# Side-chain substitutions in a nanobody against a RovC-like domain

The target was a T6SS transcription factor RovC-like DNA binding domain-containing protein from Hyphomicrobiales, and the binder was a 116-residue nanobody. Nothing here was made or tested in a lab; all structures and binding effects were computed.

Target sequence: MNGSTGTDGTQSSTLRDEVPWSESLTSYDRQHFKIYLRILDACADNASEEEMAHRILGIDPSIEPVRAKKALRSHIDRANWMVTTGYKELFAG

Starting nanobody: QLQLVESGGGLVQAGGSLRLSCTASGSSALMGWFRQGPGKEREFVAVIFILLGRTYYVDSVKGRFTISRDNAKNTLYLQMNSLKSEDTAVYYCAAISPDSIEVAYWGKGTRVTVSS

Folding the sequences together gives this model.
Amino acid sequence: MNGSTGTDGTQSSTLRDEVPWSESLTSYDRQHFKIYLRILDACADNASEEEMAHRILGIDPSIEPVRAKKALRSHIDRANWMVTTGYKELFAG
Amino acid sequence: QLQLVESGGGLVQAGGSLRLSCTASGSSALMGWFRQGPGKEREFVAVIFILLGRTYYVDSVKGRFTISRDNAKNTLYLQMNSLKSEDTAVYYCAAISPDSIEVAYWGKGTRVTVSS
């Protein structure tokens, strides 16, 4: 548990319950940019939060309702930051 | 390789209007307009997230400029109304591919000159 957490060789592409938050674009953001777009598209289509958590994040809200809600909110918040602020860094290259 | 071709720049009197166009050779996740005025660094003007349809603008152009897209023609537009001398710049179309967000694609730019 202590120092051995999360090292399965594909950790960098794995969805997290809580999005790493930074004032700048993170490696998590770059790896999961399509997830952010899917979330925002689903919000625009008025998809339920339960459906979004299940289909997009892979968290079954009937089994883990608290985790699903928290993970979805975290990703929604970061996706909104991406489309208001973070996207500018994508053009800095 | 995504190619972007701008058009519609020119000379216009203050208070006037222009519509810029940018035709893309392929799919984009987001497209936008940037501009570089004389002696200034390139700055953000407007962006549209393609699937979402959500748009964002720099404060100085809100209410005057409108970004839009025609999916059938794969063309991005910038309608510029109530032009001011400070809008004088080379305007660049830019895009991010959904398959590789590590690289932004840029057009060659189209010059807009707003005369008093």
């Amino acid at each position: 548990m202590n120092g051995s957490t999360g090292t399965d060789g594909t950790q960098s592409s794995t969805l997290r319950d809580e999005v790493p938050w930074s004032e700048s674009l993170t490696s998590y953001d770059r790896q999961h940019f399509k997830i952010y777009l899917r979330i925002l598209d689903a919000c625009a289509d008025n998809a339920s939060e339960e459906e979004m958590a299940h289909r997009i994040l892979g968290i079954d809200p009937s089994i883990e309702p608290v985790r699903a809600k928290k993970a979805l909110r975290s990703h929604i918040d970061r996706a909104n930051w991406m489309v208001t602020t973070g996207y500018k860094e994508l053009f800095a290259g | 390789q995504l190619q972007l071709v701008e058009s519609g720049g020119g000379l216009v009197q203050a208070g006037g209007s222009l519509r810029l166009s940018c035709t893309a050779s392929g799919s984009s996740a987001l497209m936008g307009w940037f501009r570089q005025g004389p002696g200034k660094e390139r700055e953000f003007v407007a962006v549209i997230f393609i699937l979402l349809g959500r748009t964002y603008y720099v404060d100085s152009v809100k209410g005057r400029f409108t970004i839009s897209r025609d999916n059938a023609k794969n063309t991005l537009y910038l309608q510029m109304n109530s032009l001011k001398s400070e809008d004088t710049a080379v305007y660049y179309c830019a895009a991010i591919s959904p398959d590789s967000i590590e690289v932004a694609y840029w057009g060659k730019g189209t010059r807009v000159t707003v005369s008093s």

The nanobody sat against a helical, largely hydrophobic face of the target. Numbered sequentially along the chain, its L30, F34, A94, I96, A104 and W106 surrounded target F91, while its F44, V47 and F49 met target Y87. Binder D99 and E102, in the CDR3 loop, formed salt bridges with target K34 and R30, respectively.

Step 1. The substitution was A to V at position 95, at the base of CDR3, where alanine grazed target F91. The variant was predicted to engage the target far less strongly than the starting design and was dropped. It had no reliable pose, but a branched side chain may have crowded the neighbouring residues that held F91.

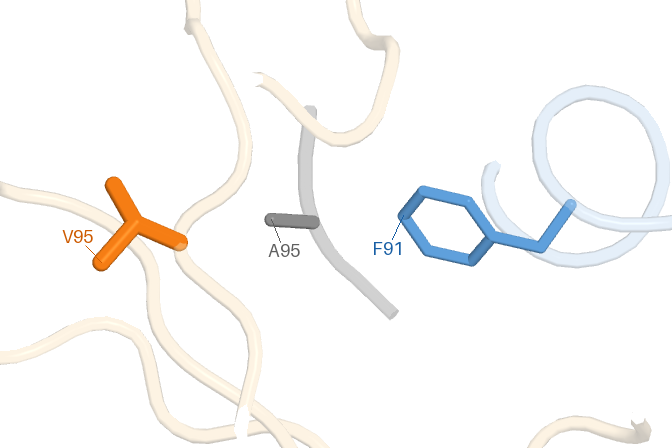
A to V at position 95 near target F91, with the old side chain gray, the new one orange and the target blue. Here and below, any dashes link polar atoms that lie close in one sampled model; only those that persist from model to model count as bonds in the text.

Step 2. P to Y at position 98 replaced a CDR3 proline that brushed target K34. Predicted binding persisted about unchanged, and proline stayed. Tyrosine lay against target K34 and L37, so added contact alone was apparently not enough.

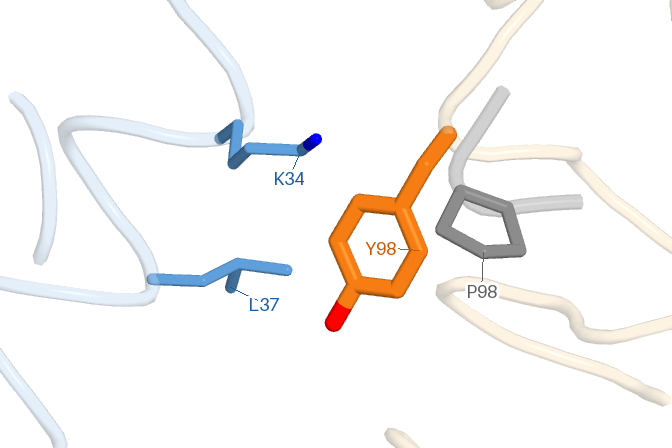
P to Y at position 98, with target K34 and L37.

Step 3. L to G at position 52 removed a CDR2 side chain resting on target L40. This produced essentially unaltered binding in the model, and leucine was retained. Glycine made no lasting contact, but binder L51 settled against target L37, perhaps offsetting the loss.

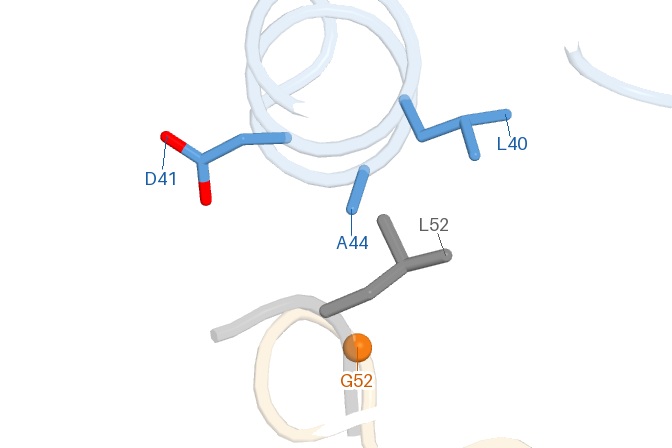
L to G at position 52, with target L40, D41 and A44.

Step 4. F to R at position 49 exchanged a ring that lay against target V83 and Y87. The predicted interaction was greatly weakened, and the substitution was discarded. No dependable pose emerged; plausibly, this nonpolar patch could not repay the cost of burying a charge.

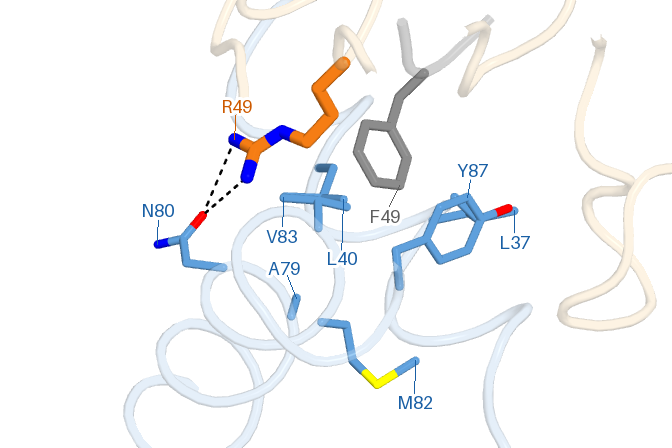
F to R at position 49, with target residues including L37, V83 and Y87.

Step 5. I to L at position 96 reshaped a side chain touching target L90 and F91. The binder showed a predicted loss in affinity, so isoleucine stayed. The new contacts were uncertain, but since the two residues are equal in size, the position of the branch probably mattered.

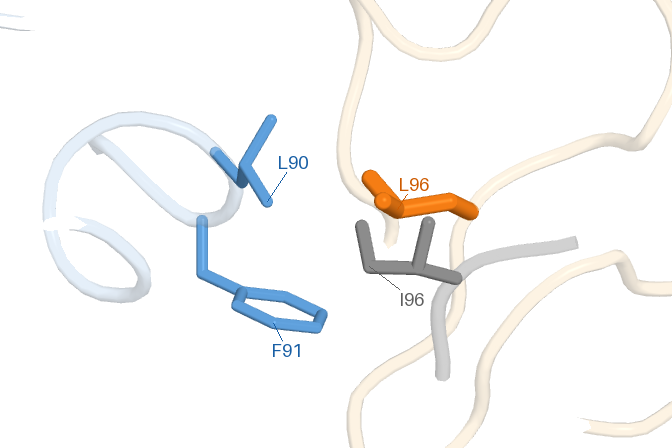
I to L at position 96, with target L90 and F91.

Step 6. L to H at position 51 came with A to Y at position 104. The leucine had skimmed target D41, and the alanine had sat against target F91. Computed binding came out weaker than for the working design, and neither was kept. Without a trustworthy pose, the effects of the two could not be separated.

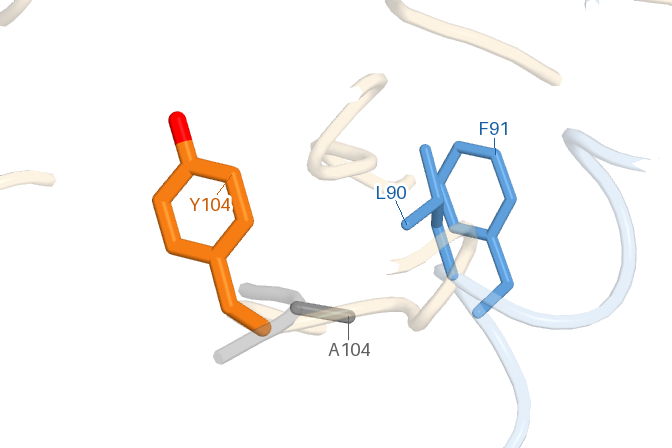
A to Y at position 104, laid onto the earlier design's pose, with target L90 and F91.

Step 7. A to F at position 95 put a ring where alanine had just reached target F91. The variant was predicted to engage the target less strongly and was set aside. Its placement was unresolved. Room may be limited here, although the smaller valine had fared worse, so size alone was an incomplete explanation.

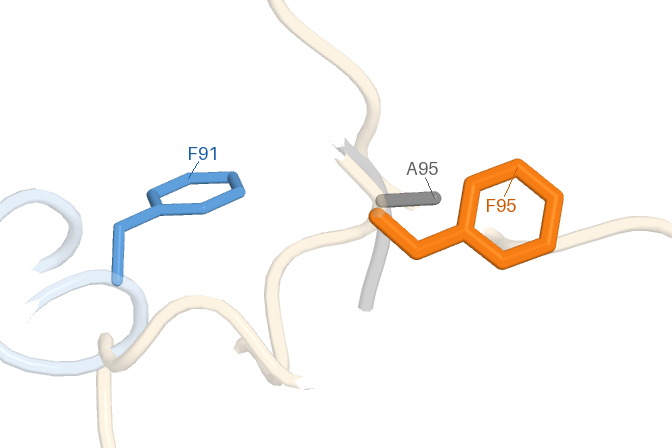
A to F at position 95, laid onto the earlier design's pose, with target F91.

Step 8. I to V at position 101 trimmed a CDR3 residue touching target R30, F33 and L90. Predicted binding improved, and this became the working design. Valine kept those contacts and added a backbone hydrogen bond to R30. Losing a carbon may have let the loop settle closer to the helix.

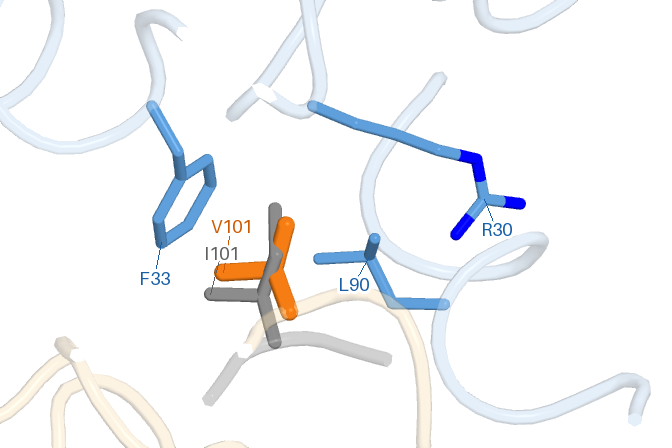
I to V at position 101, with target R30, F33 and L90.

Step 9. L to K at position 52 was paired with A to I at position 95. The leucine now rested on target L40 and D41, while the alanine still grazed target F91. The pair produced weaker predicted binding and was dropped. There was no clear pose to show whether lysine reached the acidic D41. Earlier results made position 95 a suspect, without clearing the lysine.

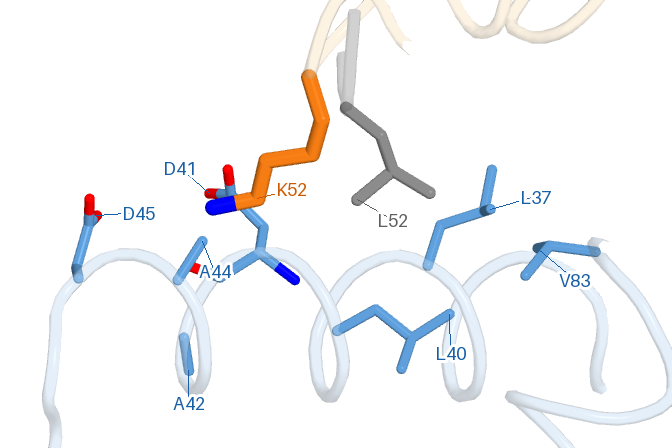
L to K at position 52, laid onto the earlier design's pose, with target residues including L40, D41 and D45.

Step 10. V to W at position 47 accompanied P to D at position 98. The valine had contacted target Y87 and F91, and the proline had brushed target K34. The modelled interaction was weakened, so both were discarded. The variant could not be placed reliably. Tryptophan may have been too bulky, but its effect was not isolated.

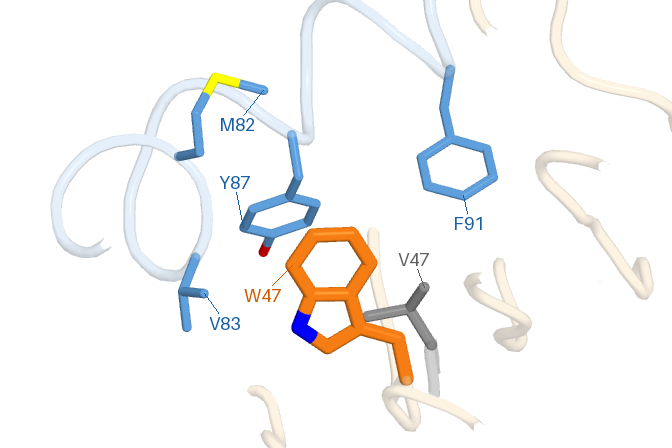
V to W at position 47, with target M82, V83, Y87 and F91.

Step 11. Y to W at position 56 enlarged a residue that leaned on target V83 and hydrogen-bonded to its backbone. The binder showed a loss in computed affinity, and tyrosine stayed. Tryptophan preserved both interactions and also touched target T84, so the contacts did not explain the loss.

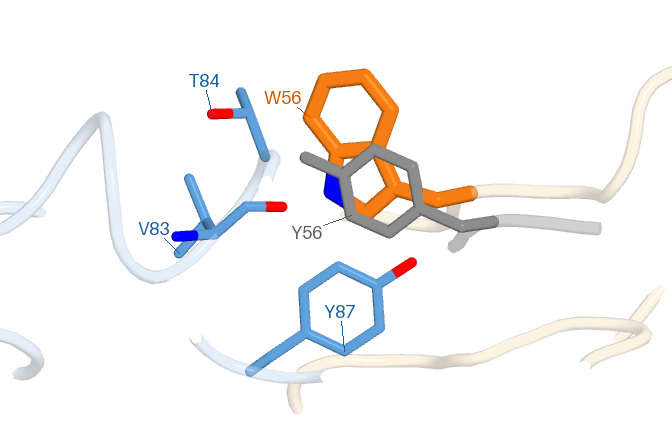
Y to W at position 56, with target V83, T84 and Y87.

Step 12. Y to V at position 56 and P to G at position 98 replaced the tyrosine on target V83 and the proline near target K34. Predicted binding came out far stronger, and both entered the working design. Valine only grazed target Y87, as glycine did K34. Elsewhere, binder R54 took over hydrogen bonding to the V83 backbone and binder L51 settled against target L37 and D41, while binder E102 lost its salt bridge to target R30. A smaller side chain and a more flexible loop may have let other residues fit better, though neither substitution could be credited alone.

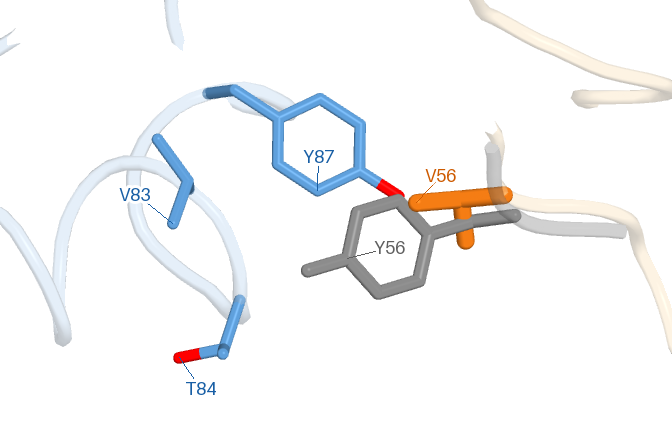
Y to V at position 56, with target V83, T84 and Y87.

Step 13. A to F at position 104 enlarged a residue lying against target F91. The variant was predicted to engage the target far less strongly, and alanine was retained. Phenylalanine still met F91, but binder V101 lost its hydrogen bonds to target R30, and binder L30 lost contact with target Y87. New packing of binder V56 on Y87 and binder E102 on R30 apparently did not compensate. The ring probably wedged the partners out of alignment.

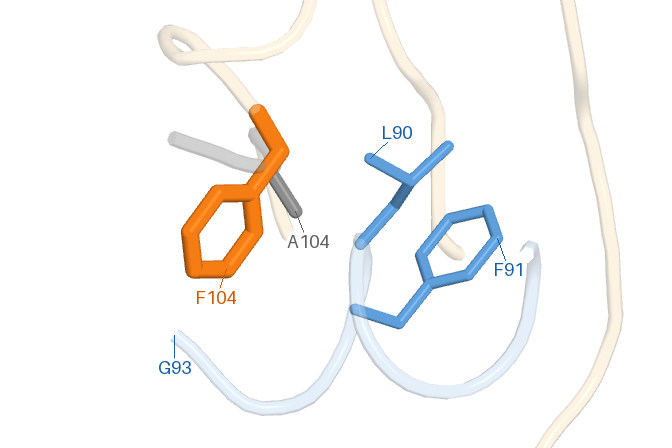
A to F at position 104, with target L90, F91 and G93.

Step 14. A to L at position 29 lengthened a CDR1 residue touching target F33. Modelled binding improved, and the substitution was carried forward. Leucine held on to F33 and also reached target K34 and L37, likely covering nonpolar surface that alanine had left open.

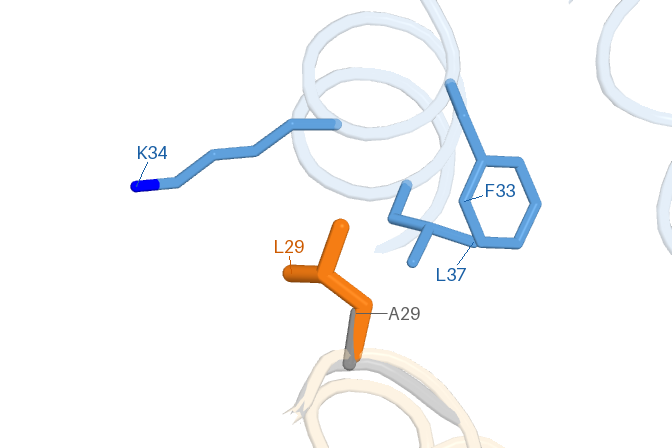
A to L at position 29, with target F33, K34 and L37.

Step 15. V to Y at position 47 changed the valine beside target Y87 and F91. It produced weaker predicted binding, so valine stayed. Tyrosine touched the same residues, leaving the cause unclear, though a site suited to a compact side chain would also fit the tryptophan result.

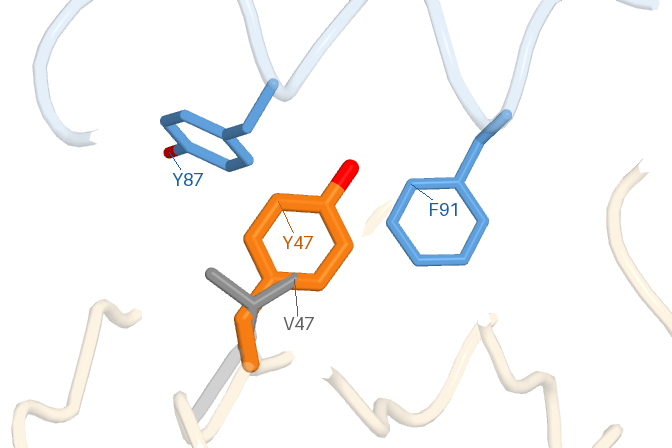
V to Y at position 47, with target Y87 and F91.

Step 16. F to V at position 49 shrank a residue that by now spanned target F33, V83 and Y87. The predicted interaction was greatly weakened, and phenylalanine was kept. Valine met only target L37, and binder I96 lost its contact with target F33. Taken with the arginine result, this suggested that the site needed both size and nonpolar character.

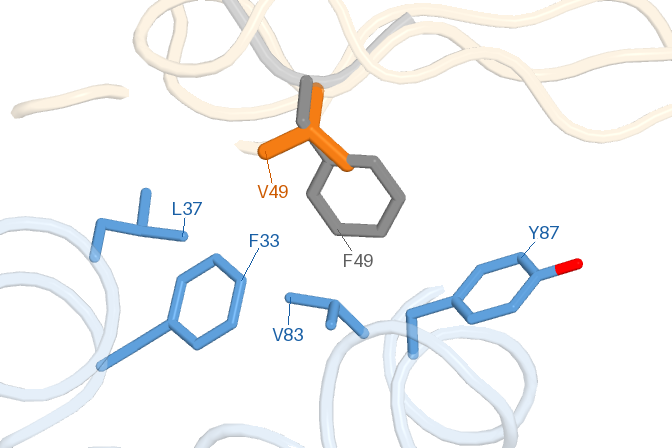
F to V at position 49, with target F33, L37, V83 and Y87.

The best design was the one from step 14, predicted to bind far more strongly than the start. It carried A to L at position 29, Y to V at position 56, P to G at position 98 and I to V at position 101, and its interface was modelled with confidence.

Final nanobody: QLQLVESGGGLVQAGGSLRLSCTASGSSLLMGWFRQGPGKEREFVAVIFILLGRTVYVDSVKGRFTISRDNAKNTLYLQMNSLKSEDTAVYYCAAISGDSVEVAYWGKGTRVTVSS

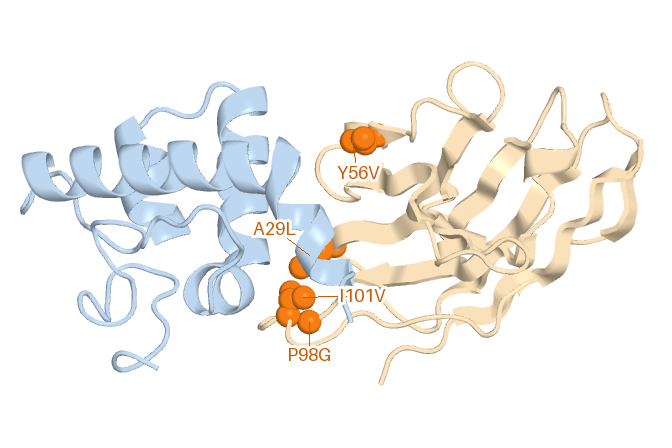
The final complex, with the target pale blue, the binder pale orange and side chains that differ from the start as orange spheres.

Against this target, the predictions favored a close hydrophobic fit around target F33, Y87 and F91. Binder L30, F34, V47, A94, I96, A104 and W106 enclosed F91, while binder F49 bridged F33, V83 and Y87. Among the binder residues compared, the preferences were an aromatic ring at 49, isoleucine at 96, leucine at 29, valine at 47 and 101, and alanine at 95 and 104. Valine at 56 and glycine at 98 were favored as a pair. Around that core, binder R54 hydrogen-bonded to the backbone of target V83, and binder V101 and E102 made backbone hydrogen bonds to target R30.

The predictions argued against shrinking or charging binder position 49, adding bulk at 47, 95 or 104, and placing tryptophan at 56. They favored extra reach at position 29, toward target K34 and L37, and small side chains kept small beside target F91.